Scientist: The target is ribosome-binding factor A from an unclassified Candidatus Dependentiae bacterium.

Target sequence: MRSTVQDIKRRQKESLLYREISKLFLEVALDNPGFQSLFINKVVLSPDKGLCTVYFYSPKGIDFFKTQLEALKLFKPSLRKALSQTINSRRVPQIVFAFDSQLEKQEHIEQLLDQIKQEND

Starting binder: SEEDFREIIQVHEEGKAAFFEKLREIREESGEITEEEFENALEEMEEYIRKNLEVAIEEIRERRREQQ

Here is the predicted structure of the unmutated complex.
């Protein structure tokens, strides 16, 4: 209960980062065909907000994601620069790119169903 | 794996494909993509995905009800 305010603020920052990172990613993906087969599923901040993990998925699978890691690492500096200009924070978190292997599980589909219910209510 | 998951992924793929094709076409015709054109294409992609995810999710719900 005492950590609830910190959890809410962390979730709010995750939502902001998700929107900004997704927009910046789509911008660079225009000229990077491999990126066009990746989409960002979610963004997770560490409890201290110092680490931001960007979870990707691709219908081409994790092996394809791995082929894009070198190019994604080159995207990271420009991403951090752009984030420093758009988020209201003195420190931009460290960025890590990961594959969301849980997205394919049946549990994820049920989570989407629950999310749509809440949004339509 | 499941048809439900494939349907969800297909909606995202279709929205993104249309987004990139629209922007490519604008740049080929005009030489550049304005901020307004980029934001309009982004809004169109987001609306497409939202609308079609709602349809796909409702179809999934109906199939699950009919399974018993």
């Amino acid at each position: 209960m005492r950590s609830t305010v910190q959890d809410i603020k962390r979730r709010q920052k995750e939502s902001l980062l998700y929107r900004e990172i997704s927009k910046l990613f789509l911008e660079v993906a225009l000229d990077n065909p491999g990126f066009q087969s990746l989409f960002i599923n979610k963004v997770v901040l560490s409890p201290d907000k110092g680490l931001c993990t960007v979870y990707f998925y691709s219908p081409k699978g994790i092996d394809f994601f791995k082929t894009q890691l070198e190019a994604l690492k080159l995207f990271k500096p420009s991403l951090r620069k752009a984030l420093s200009q758009t988020i209201n924070s003195r420190r931009v978190p460290q960025i890590v790119f990961a594959f969301d292997s849980q997205l394919e599980k049946q549990e994820h589909i049920e989570q989407l169903l629950d999310q749509i219910k809440q949004e339509n209510d | 794996s499941e048809e439900d998951f494939r349907e969800i992924i297909q909606v995202h793929e279709e929205g993104k494909a249309a987004f990139f094709e629209k922007l490519r076409e604008i740049r080929e015709e005009s030489g550049e993509i304005t901020e307004e054109e980029f934001e309009n294409a982004l809004e169109e992609m987001e609306e497409y995905i939202r609308k079609n995810l709602e349809v796909a999710i409702e179809e999934i719900r109906e199939r699950r009800r009919e399974q018993q």

Colleague: Every structure and outcome here is a computed prediction, untested by experiment.

Scientist: The first mutant combines F5L and E13R in the binder's first helix with L42M in its second. What happens?

Colleague: The starting binder has no reliable placement on the target, so the old residues have no assignable partners. The combination is predicted to be neutral and leaves the placement uncertain. The start remains our baseline, the design to beat.

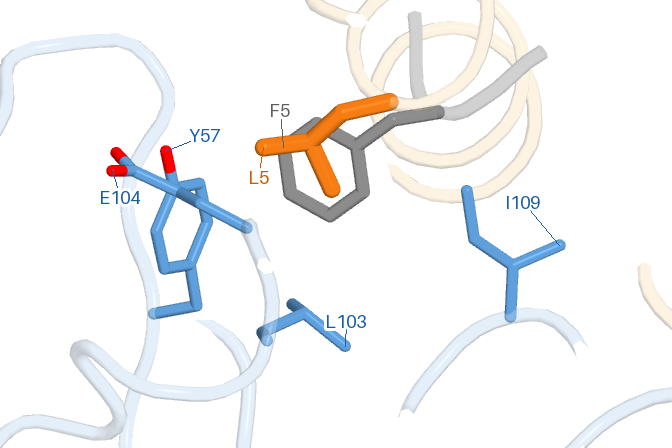
Binder edit F5L near target Y57, L103, E104 and I109, with the old side chain gray, the new one orange and target residues blue. These views use one predicted model apiece and draw its polar contacts as dashes; only those that persist from model to model count as bonds in the text.

Scientist: What about R27N, in the first helix?

Colleague: The arginine's partners are likewise unknown. The mutant scores below the baseline and is dropped. Neither design docks convincingly, so contacts cannot explain the difference.

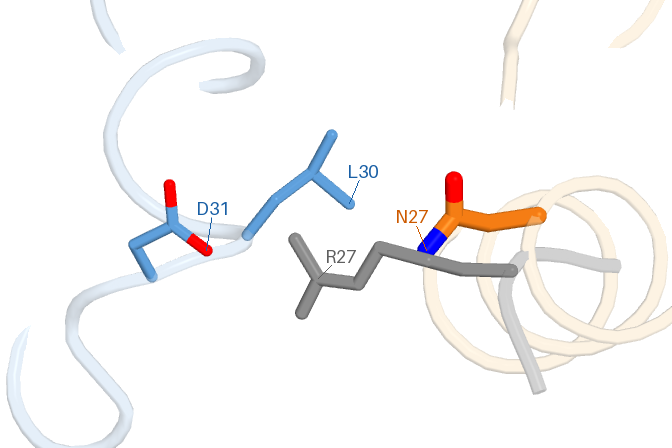
Binder edit R27N near target L30 and D31.

Scientist: And I9F, in the same helix?

Colleague: The isoleucine has no dependable contacts either. This edit is predicted to be beneficial and is carried forward. The binder now has a credible placement, with F9 against target F39 and Y57. A flat ring probably suits these aromatic strand residues better than a branched chain.

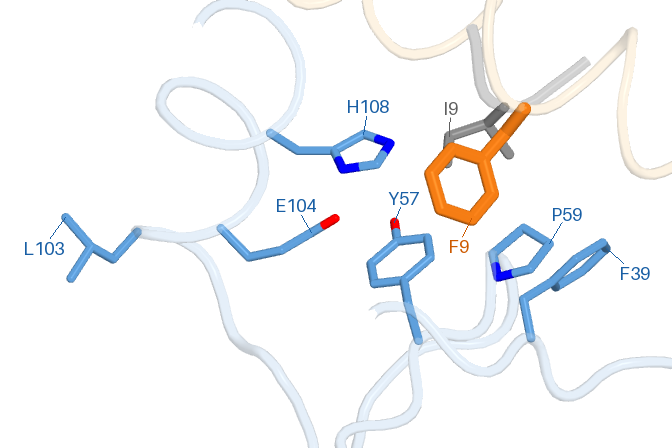
Binder edit I9F with target F39, Y57 and their neighbors.

Scientist: Suppose that ring gains a hydroxyl, with F9Y?

Colleague: Starting from phenylalanine's contacts with target F39 and Y57, predicted affinity is essentially unchanged. Tyrosine keeps both and hydrogen-bonds to target N41, while binder M45 loses target L26. The ring seems to matter more than the added bond. F9 stays.

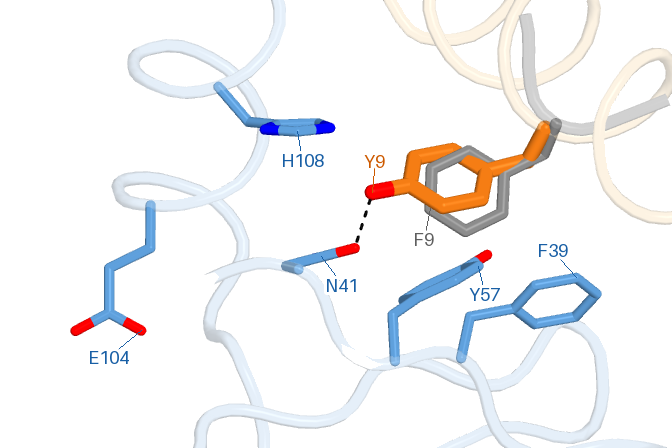
Binder edit F9Y with target F39, N41 and Y57.

Scientist: Further along that helix, what does F20S do?

Colleague: F20 rests against target L26, A29, L30 and Q36. Predicted affinity decreases sharply, and the binder loses its defined placement. Small, polar serine presumably cannot cover this largely hydrophobic patch.

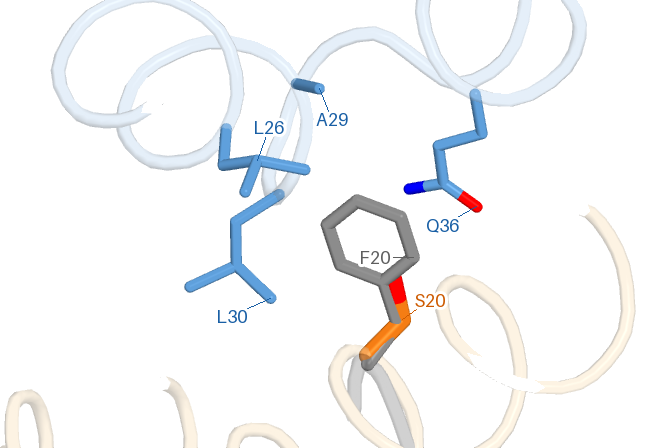
Binder edit F20S, overlaid on the earlier design's pose, with target L26, A29, L30 and Q36.

Scientist: And next door, F19M?

Colleague: Binder F19 touches target L26. The mutant is a poorer predicted binder, and its placement becomes uncertain. Flexible methionine may support that leucine less well than a rigid ring, so F19 stays.

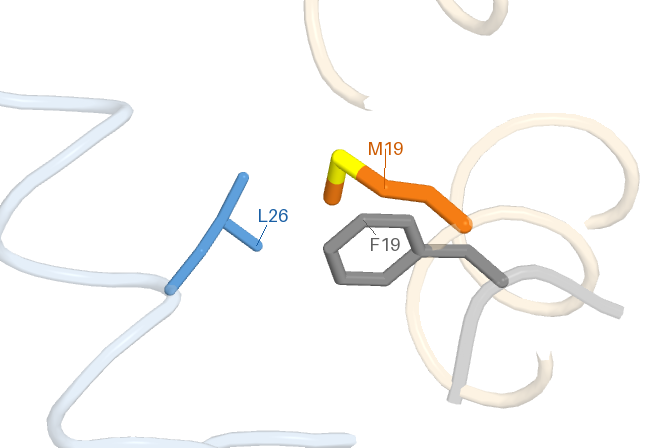
Binder edit F19M with target L26.

Scientist: How does K16Q fare, a turn earlier?

Colleague: The lysine lies against target F39 and hydrogen-bonds to the backbone of target Q36 and L38. The mutant outperforms the baseline in silico by a wide margin and replaces it. Glutamine keeps those interactions and adds target L26. Binder E13 gains target P59, though binder F5 loses target K105 and binder M45 loses target L26. A neutral amide may satisfy the backbone without the cost of burying a charge.

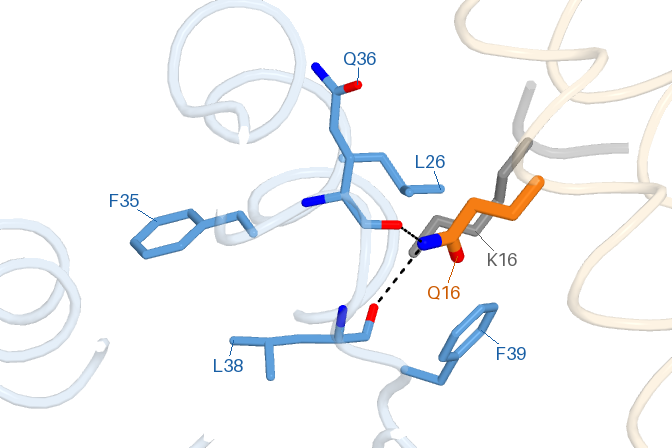
Binder edit K16Q with target L26, Q36, L38 and F39.

Scientist: What about F20Y together with E35M and R61Y in the second helix?

Colleague: F20 covers the target's L26, A29, L30 and Q36, while binder E35 and R61 only graze target K23 and L113, respectively. The set is predicted to be strongly deleterious. Y20 keeps the same partners, M35 has no lasting contact, and Y61 brushes target L113 and D114. This mutant alone cannot tell us which edit is responsible.

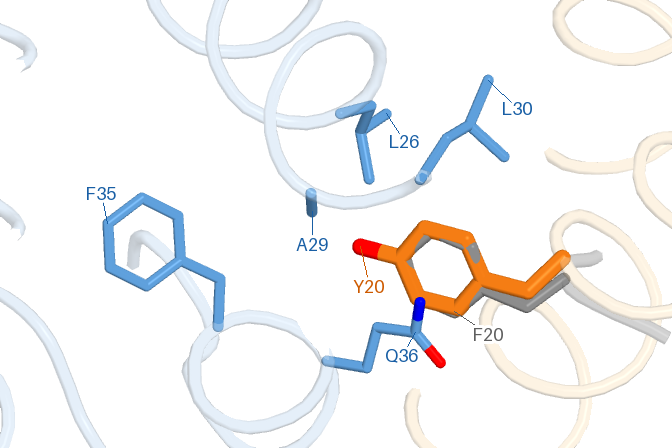
Binder edit F20Y with target L26, A29, L30, F35 and Q36.

Scientist: And F20T with R27E and R64F?

Colleague: Besides F20's patch, this involves binder R27, which touches target L30 and forms a salt bridge with D31, and second-helix R64, which pairs with target E110. The mutant scores far below the baseline and has no trustworthy placement. Losing the ring and the charge pairs could each contribute, as could putting glutamate near an aspartate.

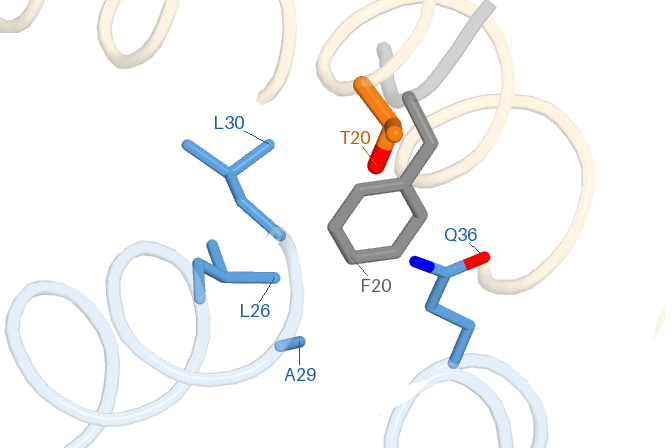
Binder edit F20T with target L26, A29, L30 and Q36.

Scientist: What does H12Y do in the first helix?

Colleague: The histidine leans on target F39. The swap is predicted to be neutral, and H12 stays. Tyrosine meets the same residue, so either ring appears adequate.

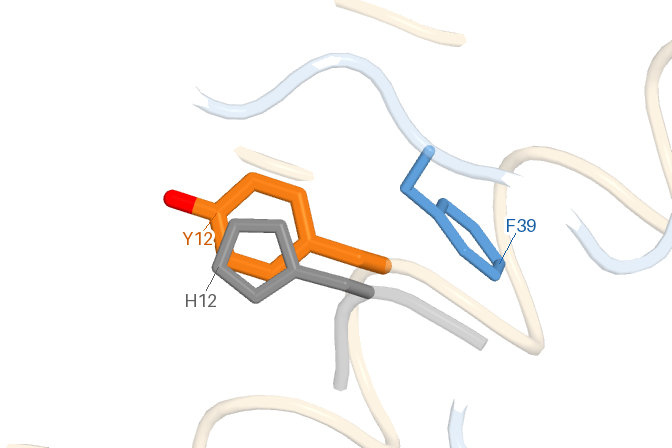
Binder edit H12Y with target F39.

Scientist: What happens with F20Y alone?

Colleague: The original ring again sits on target L26, A29, L30 and Q36. Predicted affinity decreases steeply, so this edit suffices for a loss like the one in its triple mutant. The partners are unchanged and offer no explanation. Perhaps the hydroxyl is poorly accommodated in these greasy surroundings.

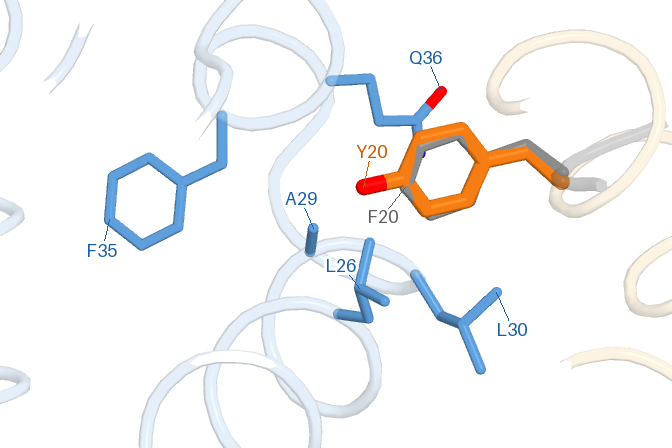
Binder edit F20Y alone, with target L26, A29, L30, F35 and Q36.

Scientist: And E54N, in the second helix?

Colleague: The glutamate just skims target N120. The mutant scores level with the baseline and is not kept. Asparagine makes only glancing contact with target I116, suggesting that little depends on this side chain.

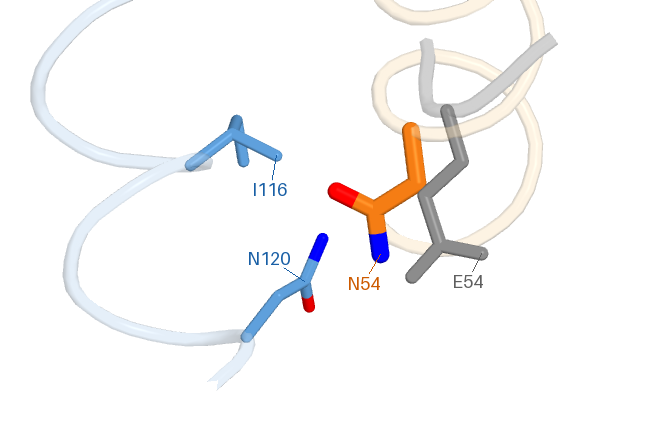
Binder edit E54N with target I116 and N120.

Scientist: How about F20L, which stays hydrophobic?

Colleague: It removes the ring from the target patch around L26 and L30, and gives a much poorer predicted binder. No clear placement survives. Hydrophobicity alone seems insufficient, and phenylalanine's size and flat shape probably count too.

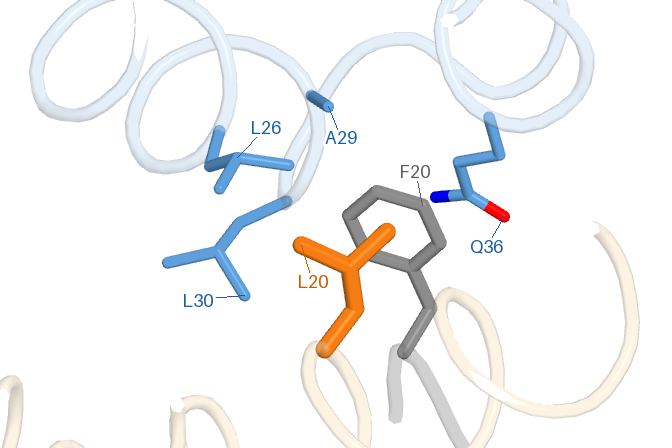
Binder edit F20L with target L26, A29, L30 and Q36.

Scientist: Near the beginning of the first helix, what about F5I?

Colleague: F5 nestles among target Y57, L103, E104 and I109. This mutant underperforms badly in silico. Isoleucine retains only E104 and I109, and binder F9 loses target F39, although binder I57 picks up target L112. The shorter side chain probably cannot span the site. The earlier neutral mutant containing F5L says little here, because it had no settled interface.

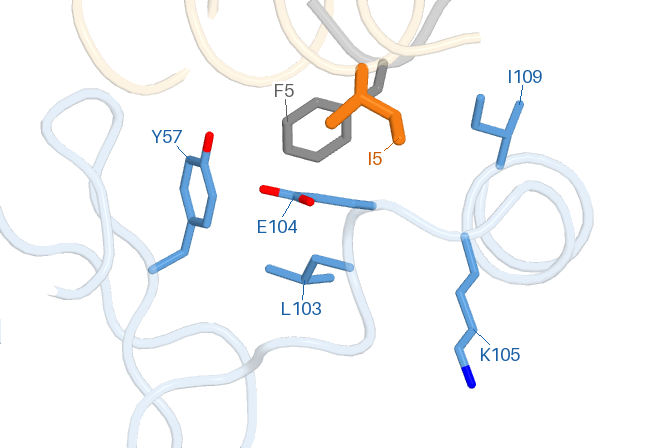
Binder edit F5I with target Y57, L103, E104, K105 and I109.

Scientist: What if F9L, Q16H and A18G come together in that helix?

Colleague: In this baseline, F9 touches target F39, Y57 and L103. Q16 touches target L26 and F39 and makes its backbone hydrogen bonds, while A18 has no persistent partner. Predicted affinity decreases greatly. L9 trades L103 for P59, H16 keeps only F39, and G18 stays out of contact. Binder I8 gains target L112. The missing ring, the lost hydrogen bonds and glycine's tendency to loosen helices are all plausible causes.

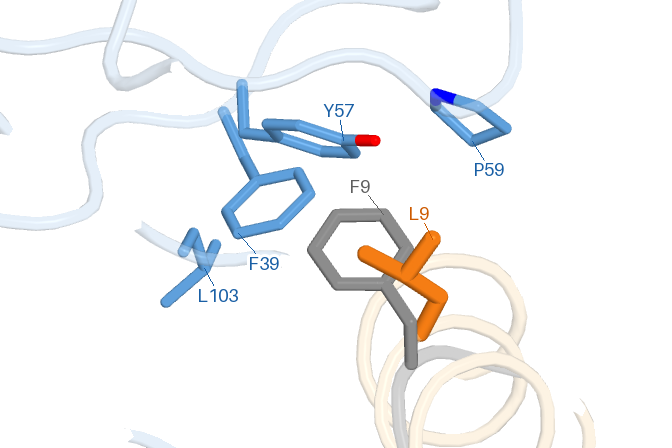
Binder edit F9L with target F39, Y57, P59 and L103.

Scientist: And E2S in the first helix, with L42F and I57A in the second?

Colleague: Binder E2 has no regular partner, L42 lightly brushes target K23 and L26, and I57 contacts target L113 and I116. The mutant scores above the baseline, and all three edits are carried forward. F42 lies along target R19, S22, K23 and L26, A57 keeps only I116, and S2 remains free. Binder I8 gains target L113, binder M45 regains target L26, and binder E39 pairs with target R19, while binder R24 loses a hydrogen bond to target Q36. Fuller coverage of the target helix may help, but no single edit can be credited.

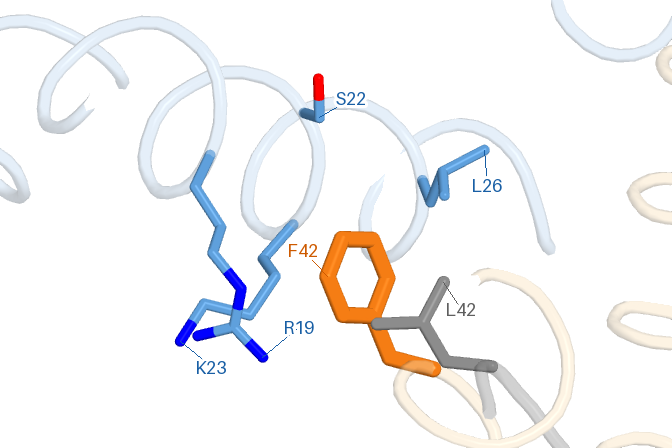
Binder edit L42F with target R19, S22, K23 and L26.

Scientist: What about S1W, at the binder's tip, with F5Y and R27K?

Colleague: S1's backbone hydrogen-bonds to target Q106, F5 occupies its site by target Y57, and R27 meets target L30 and D31. Together the edits are predicted to be deleterious. W1 touches target S58 and P59 and hydrogen-bonds to E104. Y5 loses Y57, and K27 keeps the salt bridge but loses L30. Elsewhere, binder F38 gains target L30, binder E54 bonds to target N120, and binder I8 loses target L113. The losses may outweigh the gains, though the edits cannot be separated.

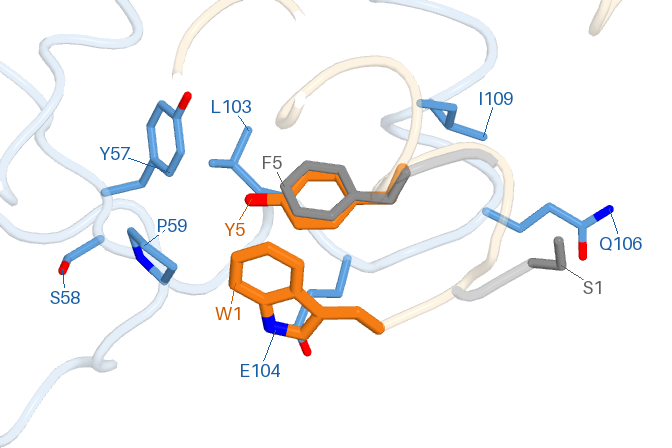
Binder edits F5Y and S1W with target Y57, S58, P59, L103, E104, Q106 and I109.

Scientist: How does a larger ring fare, with F20W?

Colleague: Phenylalanine still contacts target L26, A29, L30 and Q36, and the mutant underperforms it in silico. Tryptophan keeps those partners and hydrogen-bonds to L26's backbone. However, binder Q16 loses its backbone bonds to the target, and binder E13 loses target P59. The extra bulk may displace neighboring interactions.

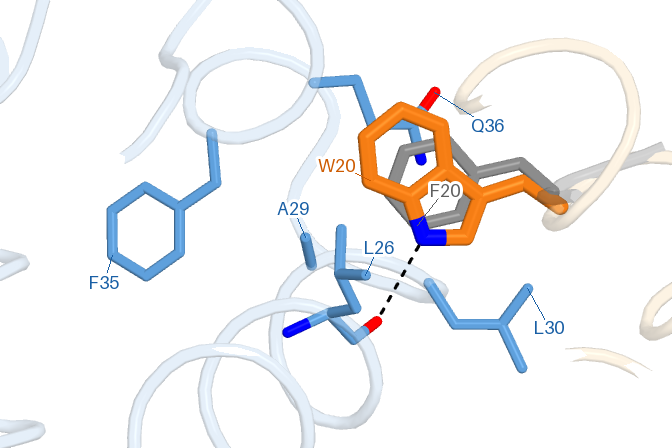
Binder edit F20W with target L26, A29, L30, F35 and Q36.

Scientist: And F20R?

Colleague: With phenylalanine taken off that same patch, predicted affinity decreases. Arginine reaches only target L30 and Q36. Binder I8 and E13 lose target L113 and P59, respectively, and binder Q16 loses its bond to target Q36. Arginine's long stem may partly replace the ring, but its charge seems ill suited here.

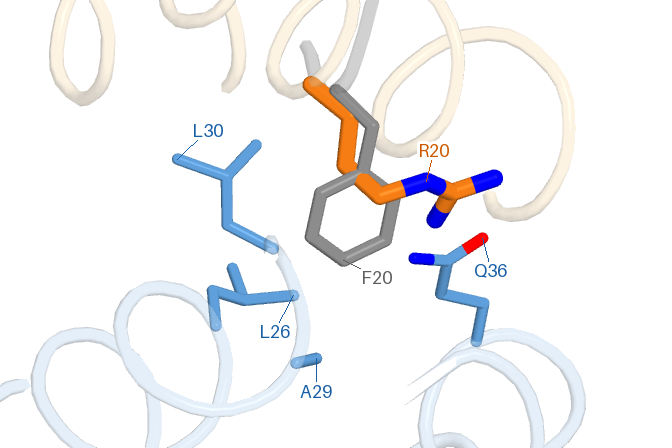
Binder edit F20R with target L26, A29, L30 and Q36.

Scientist: Which design is best overall, and what does this target want?

Colleague: The best carries E2S, I9F, K16Q, L42F and I57A. It scores far above the start and has a confidently predicted interface.

Final binder: SSEDFREIFQVHEEGQAAFFEKLREIREESGEITEEEFENAFEEMEEYIRKNLEVAAEEIRERRREQQ

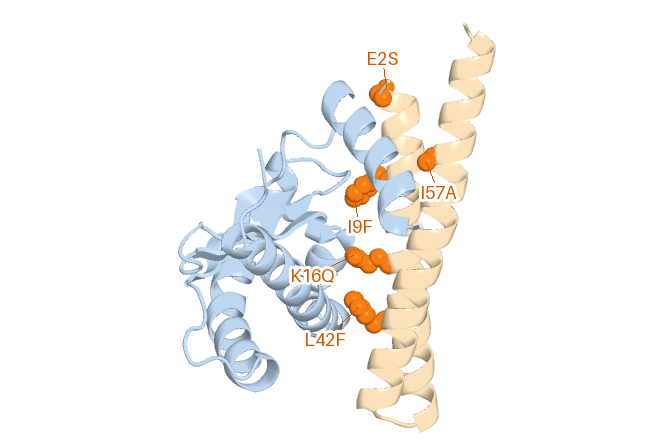
The whole final complex, with the target pale blue, the binder pale orange and side chains that differ from the start as orange spheres.

Colleague: The predictions favor aromatic anchors along the binder's first helix: F5 by target Y57, L103 and I109, phenylalanine or tyrosine at position 9 against target F39 and Y57, and F19 and F20 around target L26 and L30. Between them, they favor neutral Q16, hydrogen-bonded to the backbone of target Q36 and L38.

In the modelled second helix, F38 and F42 add cover around target K23 and L26, while L53, A57 and I60 meet the target's L113 and I116 surface. Salt bridges link binder R27 to target D31, binder E39 and E46 to target R19, and binder R64 to target E110, though their individual value is unresolved.

Binder positions 12 and 54 tolerate the swaps tried. The predictions argue against trading F5 or F19 for those nonaromatic residues, and above all against changing F20, where smaller, larger, polar and charged replacements all fall short.